# Side-chain replacements in a minibinder against a Bacteroidales protein

The target is a Bacteroidales protein containing a Fibrobacter succinogenes major paralogous domain; the sequence used may be only part of it.

Target sequence: MKNLFYSFIVLIFTIGTNCFAQTVSGNKDGHDYVDLGLPSGRLWATCNVGATKPIEYGDYFAWGETEPKKEYSWNNYKWGKDDGQFMTKYCTKDSEGIVDNKKELEKIDDAAYVNWGGAWRTPTAKDEEELLEGCVWEWTNNYDGTGVAGRVGFSKTNTNIIFLPAAGSISGKENSTAGSEGFYWSSSLFKNTMNGSYYLCFANYYIDWRGNKRFAGKSVRAVINEDIASSKTSSKKKKKSK

The site combines a hydrophobic N-terminal helix, a strand around W137, and a stretch from Y205 to R210 that offers aromatic rings, charges and backbone hydrogen-bonding groups. The binder has 75 residues and three helices.

Starting binder: METKEERREEIKEIMKELFEAIKKNPKGFYITRKDLKEVFGDVDSDEMVEKLFDALGSGNLKAFMEAVEKYAKEL

Structure prediction before any mutation:
């Protein structure tokens, strides 16, 4: 047998996992966060942008747009033309758009920053990879008795959890995956094609990251931008070093 | 020493067992990209990962094993 079955042995079996409430470590600018003990010290919001509770789907944003829409298509995507063949911002390839070499969302185009302000931002692809690897993930069809499906991330480091509802994704006017899949934008441009960006995704059989078309309406789960280590370094930097 | 054909047959057996395990207990089992790298070796094809996950999600064992066999042959 391959080592793969040893990897599956570390999956959490939990009596009463459907009864776990979202843990809260604090509040910043009116939004709750959880500390999952991640290597970066990154703090994650306990609900999606546009939501006020963990079980609410929140708003959906095309990548680099800051307001929700009724329809999501290349025709109404802010940063693309020619049916997604030509990007007008966030492009590193001259065959695919206007090259500006911007690979991460600027604040003005960041739905988390624009809607929540302050220290909040959309997670980078590295932030989402860290979350994925920092937790063991359980699927539930009935989070905390609410009837809401999604993934519960159990921190590998502490006793805290994060709930990500299976909010689906919108293409055109339809959200055919609500209740069965989750799609969470990162701030990071896809490496392979300029009309794509990275996102965390899951269903009841997998959790992964992908790069796909920027026009689609997906969820945003904000993080706090400030690094605890950087905060301490900033104090010392004021005095002497740089 | 493991031949290429022996490796391909082992990959097919493991992936079939994963399919059945997830079908039996979808709350307790899931696959990540790291798991696929462990089975298929170093994987740098986003297309392969996405195709295998989509086939797994179809719930169709035949379609899933056809995708597994395709990518096992490319090793």
């Amino acid at each position: 047998m391959k080592n793969l079955f040893y990897s599956f042995i570390v999956l959490i079996f939990t009596i009463g996992t459907n009864c776990f409430a979202q843990t809260v470590s604090g509040n910043k600018d009116g939004h709750d966060y959880v500390d999952l003990g991640l290597p970066s010290g990154r703090l994650w919001a306990t609900c999606n942008v546009g939501a006020t509770k963990p079980i609410e789907y929140g708003d959906y944003f095309a990548w680099g747009e800051t307001e929700p829409k009724k329809e999501y298509s290349w025709n109404n995507y802010k940063w693309g033309k020619d049916d997604g063949q030509f990007m007008t911002k966030y492009c590193t390839k001259d065959s695919e758009g206007i090259v500006d070499n911007k690979k991460e969302l600027e604040k003005i185009d960041d739905a988390a920053y624009v809607n929540w302000g302050g220290a909040w931002r959309t997670p980078t692809a590295k932030d989402e990879e860290e979350l994925l690897e920092g937790c063991v993930w359980e699927w539930t069809n009935n989070y905390d008795g609410t009837g809401v499906a999604g993934r519960v991330g159990f921190s590998k480091t502490n006793t805290n959890i994060i709930f990500l509802p299976a909010a689906g994704s919108i293409s055109g006017k339809e959200n055919s995956t609500a209740g069965s899949e989750g799609f969470y934008w990162s701030s990071s441009l896809f490496k392979n094609t300029m009309n794509g960006s990275y996102y965390l995704c899951f269903a009841n059989y997998y959790i992964d990251w992908r790069g796909n078309k920027r026009f689609a309406g997906k969820s945003v789960r904000a993080v706090i931008n400030e690094d605890i280590a950087s905060s301490k370094t900033s104090s010392k930097k004021k005095k002497k070093s740089k | 020493m493991e031949t290429k054909e022996e490796r391909r047959e082992e990959i097919k057996e493991i992936m079939k067992e994963l399919f059945e395990a997830i079908k039996k207990n979808p709350k307790g089992f899931y696959i990540t990209r790291k798991d696929l790298k462990e089975v298929f070796g170093d994987v740098d094809s986003d297309e392969m990962v996405e195709k295998l996950f989509d086939a797994l999600g179809s719930g169709n064992l035949k379609a899933f094993m056809e995708a597994v066999e395709k990518y096992a042959k490319e090793l």

All structures and effects of sequence changes described here come from computation rather than measurement. Each mutant is made from, and compared with, the best design so far.

## K27T

Binder K27, in the loop after helix 1, only grazes target N18, E138 and W139. Carrying K27T, the binder is predicted to be stronger than the starting design. T27 rests against target W139, and binder P26 gains a backbone hydrogen bond to target N204. A short, branched side chain may settle the loop better than flexible lysine. K27T is kept.

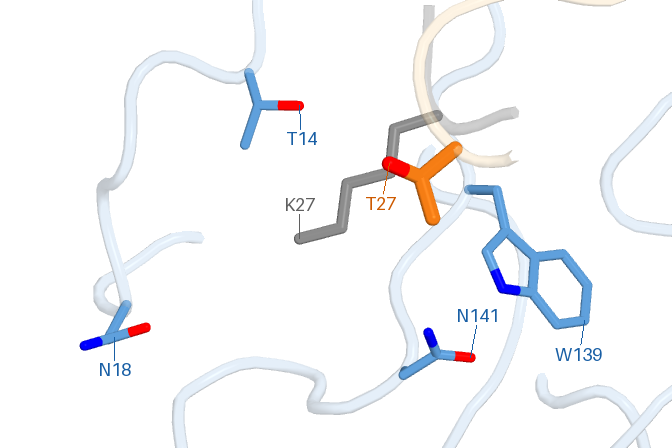
K27T near target N18 and W139, with the old side chain gray, the new one orange and target residues blue. Only one of the repeated predictions is pictured each time, with dashes for its possible hydrogen bonds; the description keeps to bonds found in a majority of the models.

## E17D and E50I

Binder E17, in helix 1, touches target F5, while binder E50, in helix 3, lies against target R210. In predicted binding, the double mutant has the advantage over the best design so far. D17 forms a salt bridge with target K2 and touches target Y6. I50 stays against R210, although binder D54 loses its salt bridge to that arginine. The new charge pair or the added hydrophobic surface could be responsible, and both replacements carry forward.

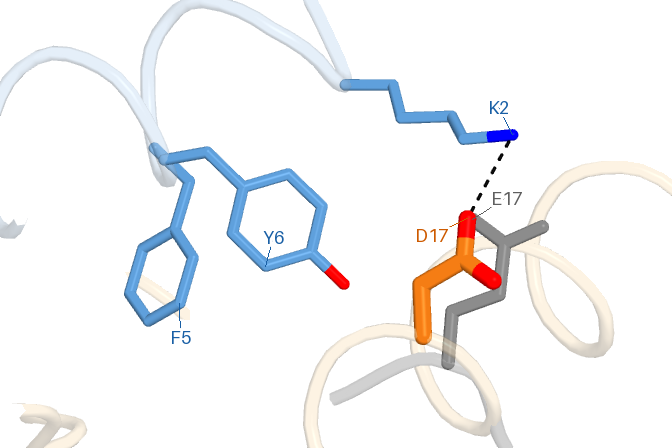
E17D with target K2, F5 and Y6.

## F29R

Binder F29, in the loop, leans on target I9 and F13. F29R appears detrimental to predicted binding. Arginine retains the contact with I9 but not F13, and the hydrogen bond from binder P26 disappears. A charged group is probably a poor partner for this greasy helix face. F29 stays.

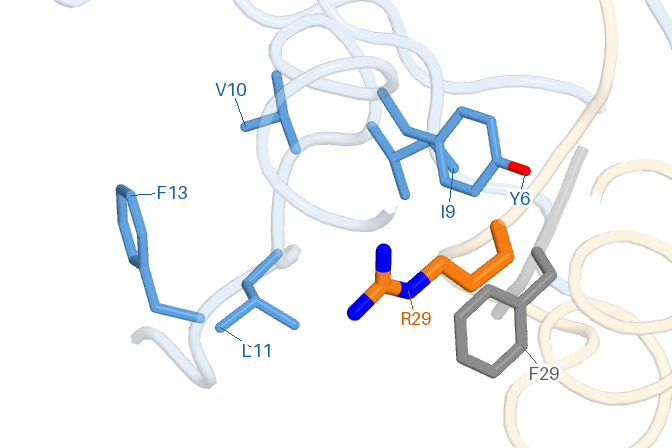
F29R beside target I9 and F13.

## D35E

Binder D35, in helix 2, touches target F5. With D35E, the binder is expected to be weaker than the best design so far. Glutamate finds no lasting partner on the target, perhaps because the extra methylene carries the same charge away from a snug position. D35 is retained.

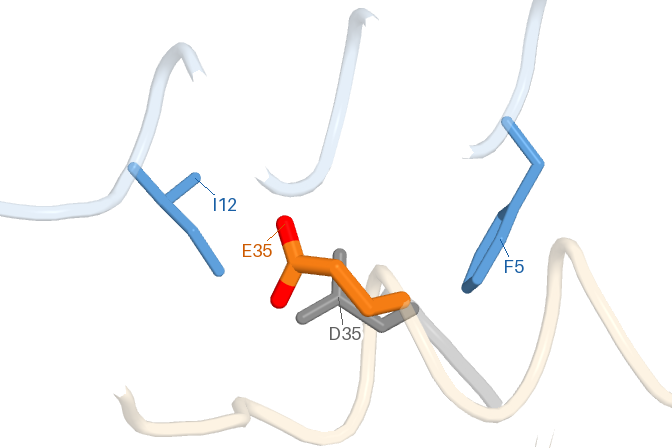
D35E with target F5 and I12.

## F53Y

Binder F53, in helix 3, sits against target Y206 and D208. Set against F53Y, the best design so far has a large advantage in predicted binding. Tyrosine keeps these contacts and adds a hydrogen bond to D208, while binder E13 and P26 lose interactions elsewhere. The hydroxyl may crowd the site or cost more to strip of water than its bond repays. The mutant is dropped.

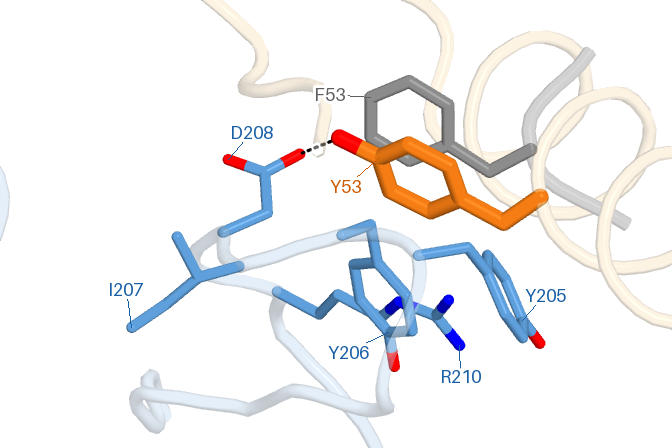
F53Y beside target Y206 and D208.

## G28Y

Binder G28, in the loop, has no consistent contact with the target. G28Y appears beneficial to binding in the model. The new ring lies against target E138, although several contacts lapse, including that of binder T27 with target W139. Covering unused surface, or restraining a flexible glycine position, may outweigh those losses. G28Y joins the design.

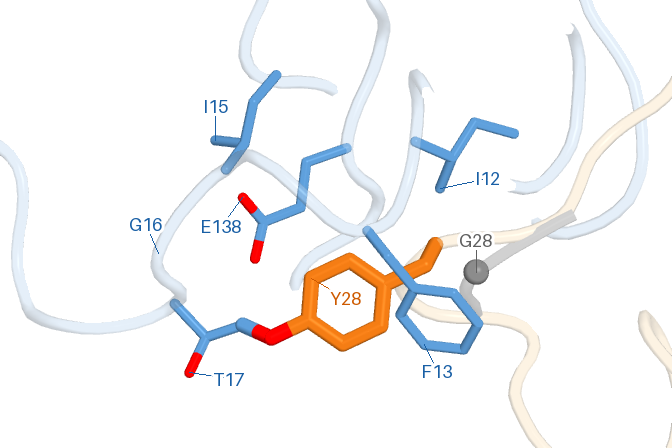
G28Y with target F13, I15 and E138.

## T32S

Binder T32, at the end of the loop, brushes target L132 and I207. Carrying T32S, the binder is predicted to be weaker than the best design so far. Serine brushes only I207, and binder Y30 loses its hydrogen bond to the backbone of target W137. Threonine's methyl branch may help hold the loop in shape. T32 stays.

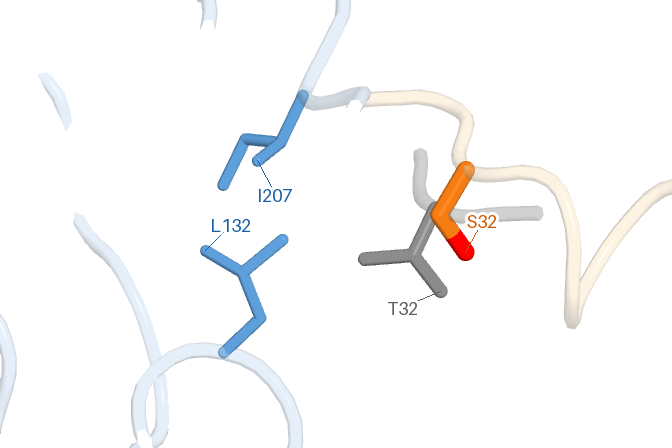
T32S near target L132 and I207.

## I31L

Binder I31, in the loop, pairs its backbone with those of target Y205 and I207 and touches target Y206. For predicted binding, I31L and the best design so far roughly tie. Leucine preserves the backbone hydrogen bonds but loses the Y206 contact, while binder Y28 reaches target F13. A similar hydrophobic side chain seems enough to support the pairing. I31 remains.

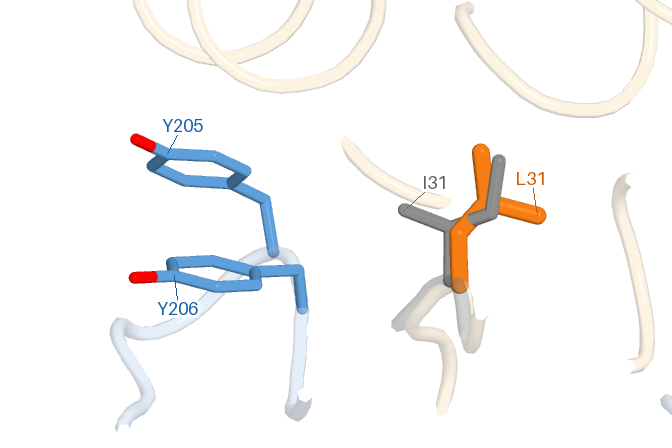
I31L beside target Y205 and Y206.

## P26H and Y30F

In the binder's loop, P26 touches target N204, while Y30 hydrogen-bonds to the backbone of target W137 and nestles against W137, R151 and I207. Together, P26H and Y30F appear strongly detrimental to predicted binding. H26 still touches N204, and F30 adds contacts with target L11 and Y205 but lacks the hydrogen bond. Losing the hydroxyl, proline's rigidity or both could explain the decline. Neither replacement is kept.

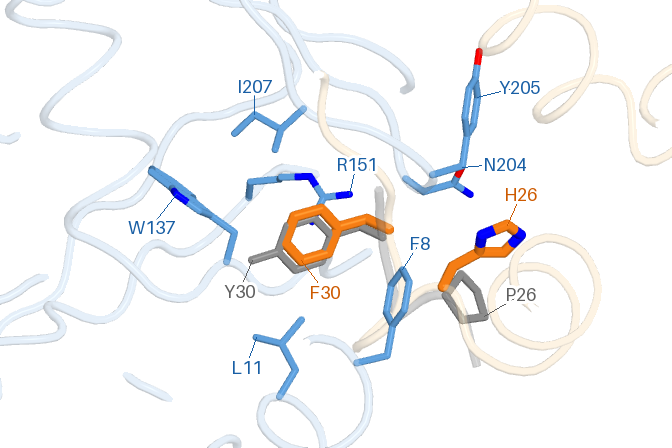
P26H and Y30F with target W137, R151, N204 and I207.

## I31T and L56K

Binder I31 pairs with the target backbone beside Y206, and binder L56, in helix 3, rests on target Y205. With I31T and L56K, the binder is expected to be far weaker than the best design so far. The model cannot place it reliably. Both replacements bring polar groups next to aromatic rings, but their effects cannot be separated. Both are discarded.

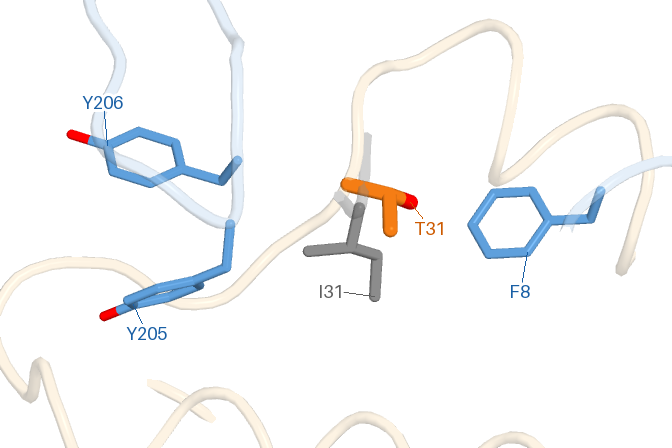
I31T with target F8, Y205 and Y206.

## Y30A

Binder Y30 lies among target W137, R151 and I207, hydrogen-bonded to the W137 backbone. Against Y30A, the best design so far holds a wide lead in predicted binding. The binder shifts: A30 touches I207 and bonds backbone to backbone with W137, while binder I22 and I31 lose contact with target Y205 and Y206, respectively. The ring probably helps position the whole interface. Y30 stays.

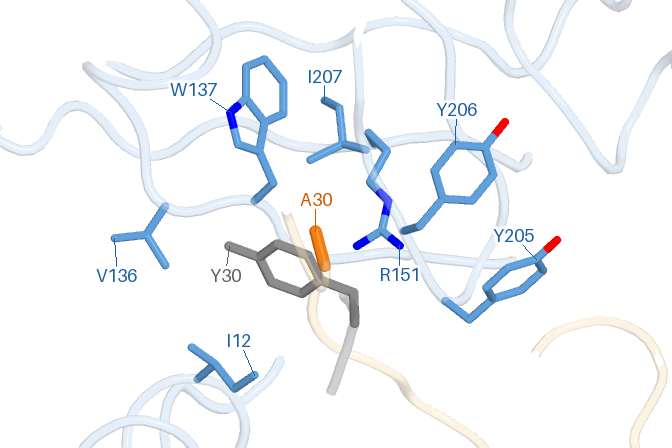
Y30A among target W137, R151 and I207.

## R33Q

Binder R33, in helix 2, lies along target D208 and W209, forming a salt bridge with the former and a hydrogen bond to the latter's backbone. R33Q appears highly detrimental to modelled binding. No dependable bound arrangement emerges. Glutamine can donate hydrogen bonds, but it lacks the charge and reach that this spot probably needs. R33 is retained.

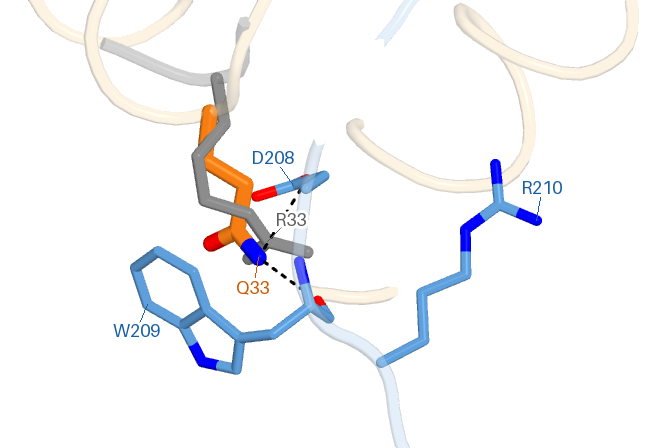
R33Q beside target D208, W209 and R210.

## Y30F

This mutant removes only the hydroxyl from binder Y30, which bonds to the target W137 backbone. Carrying Y30F, the binder is predicted to be weaker than the best design so far. The ring keeps its neighbors and also touches target Y205 and Y206, but the hydrogen bond is gone. Binder R33 loses its hold on target W209 and sits near the like charge of target R210.

The hydroxyl thus seems to matter in itself, and the steeper decline of the earlier pair suggests that P26H added a cost. Y30F is set aside.

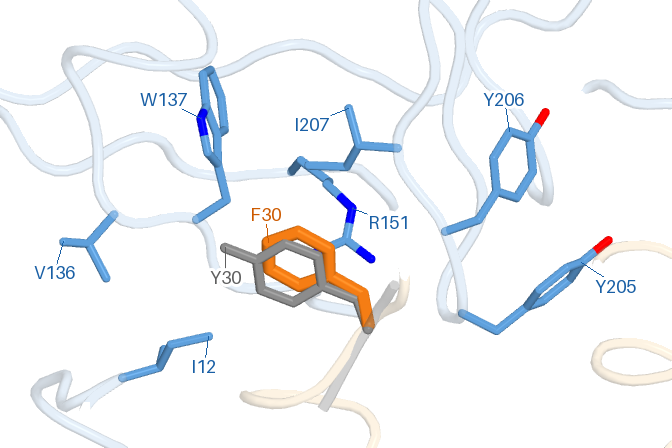
Y30F with target W137, R151, Y205 and I207.

## Y30L and L56V

Binder Y30 sits among target W137, R151 and I207, and binder L56 touches target Y205. In predicted binding, the best design so far is well ahead of this mutant. Its placement on the target is uncertain. Losing tyrosine's ring and hydroxyl fits the other results at position 30, though the shorter valine may also contribute. Neither replacement carries forward.

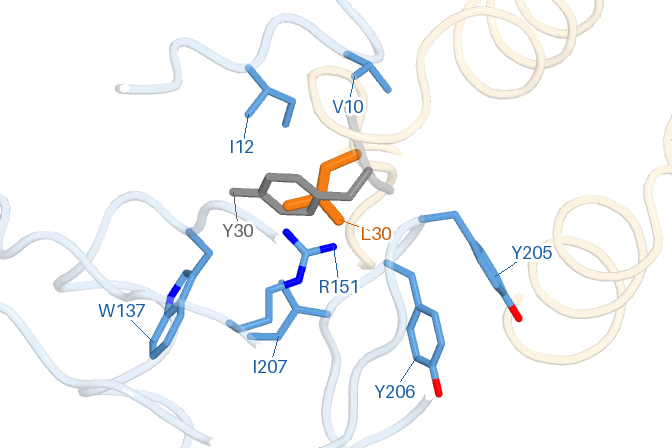
Y30L among target W137, R151 and I207.

## R33Y

Binder R33 engages the charge of target D208 and the backbone of target W209. R33Y appears very damaging to predicted binding. The model finds no convincing complex. Tyrosine is large and can hydrogen-bond, but like glutamine it cannot form a salt bridge, which points to a need for positive charge. R33 stays.

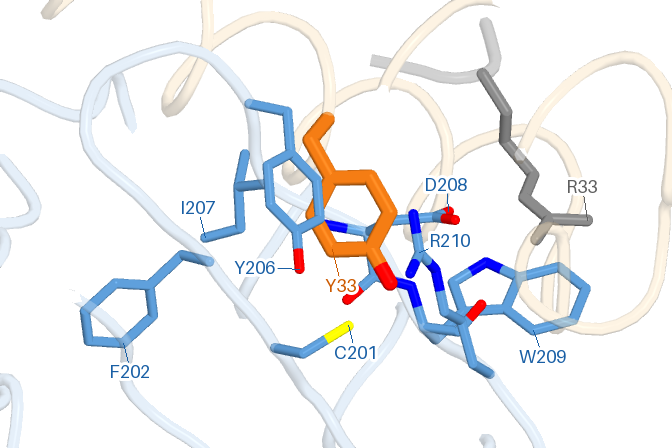
R33Y laid onto the earlier design's pose, near target D208, W209 and R210.

## L18F and F53R

Binder L18, in helix 1, touches target F5 and F8, while binder F53 meets target Y206 and D208. With L18F and F53R, the binder is predicted to be much weaker than the best design so far. It has no well-defined position on the target. Phenylalanine might crowd the N-terminal helix, and arginine would put a charge near target R210; either could be at fault. Both are dropped.

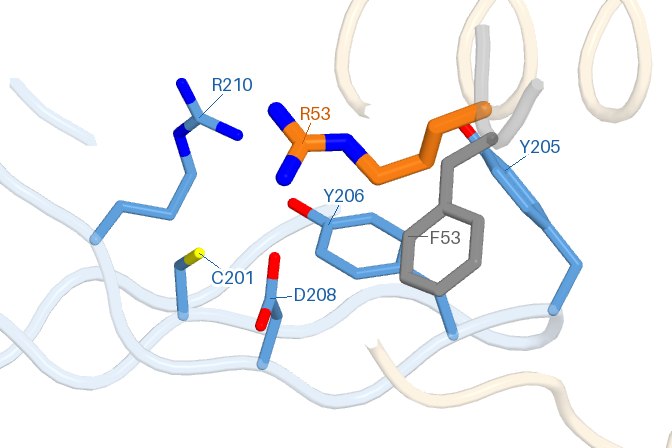
F53R with target Y206, D208 and R210.

## E38H and G57L

Binder E38, in helix 2, touches target L4, and binder G57, in helix 3, just skims target Y205. Predicted binding favors the best design so far over this pair by a large margin. H38 only grazes L4, and L57 makes glancing contact with target E181, A203 and Y205. Binder I31 loses target Y206, although binder D54 regains its salt bridge with target R210. Leucine may prop the surfaces apart, but the histidine's share is unknown. Neither is kept.

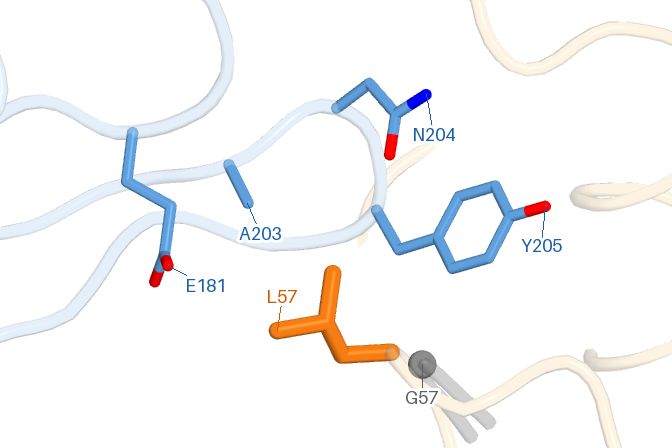
G57L near target E181, A203 and Y205.

## G57Y

Binder G57 passes close to target Y205 with little contact. G57Y appears strongly detrimental to computed binding. The prediction gives no trustworthy binding mode. Together with the leucine mutant, this suggests that there is little room for a bulky side chain here. G57 remains.

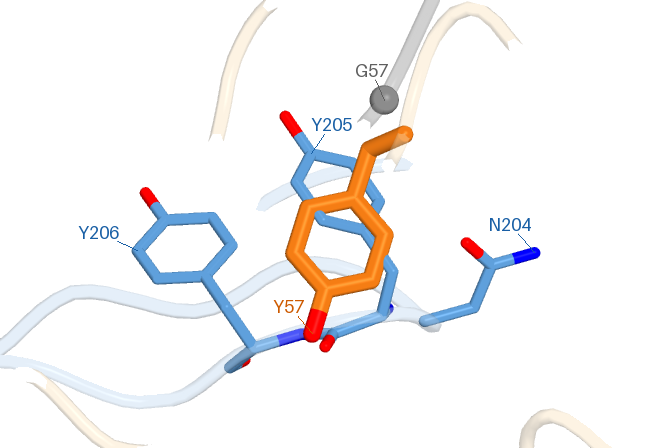
G57Y laid onto the earlier design's pose, near target N204, Y205 and Y206.

## The resulting design

The best design overall carries E17D, K27T, G28Y and E50I.

Final binder: METKEERREEIKEIMKDLFEAIKKNPTYFYITRKDLKEVFGDVDSDEMVIKLFDALGSGNLKAFMEAVEKYAKEL

It is predicted to bind far better than the starting design, with a confidently modelled interface. Some contacts differ from those first seen: binder D17 now rests on target F5, and binder T27 touches target E138 and bonds backbone to backbone with target W139.

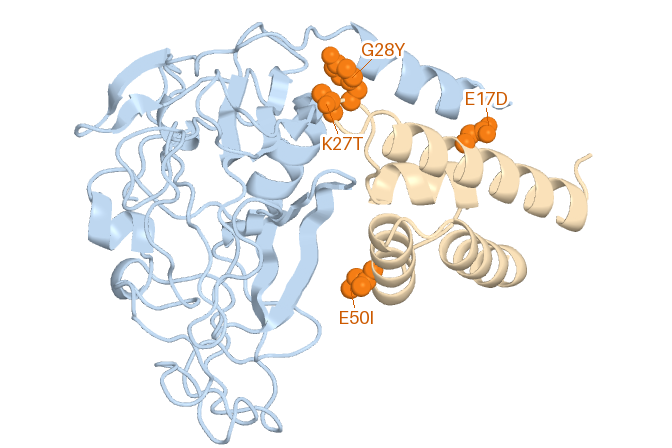
The final complex, with the target pale blue, the binder pale orange and side chains that differ from the start as orange spheres.

## What this target wants

The predictions favor a binder anchored by tyrosine at position 30, with both ring and hydroxyl engaging target W137, and by arginine at 33, facing target D208 and W209. Between them, isoleucine or leucine at 31 supports backbone pairing with target Y205 and I207, and threonine suits 32 better than serine.

Around this core, they favor phenylalanine at binder positions 29 and 53 and aspartate at 35. The gains come at the edges, from threonine at 27 and tyrosine at 28 near target E138 and W139, and from D17 and I50 as a pair. Binder L18 against target F5 and F8, and L56 against target Y205, supply hydrophobic contact, though neither was tested alone.

The predictions argue against removing the hydroxyl at 30 or the charge at 33, and against adding charge at 29, a hydroxyl at 53 or bulk at 57.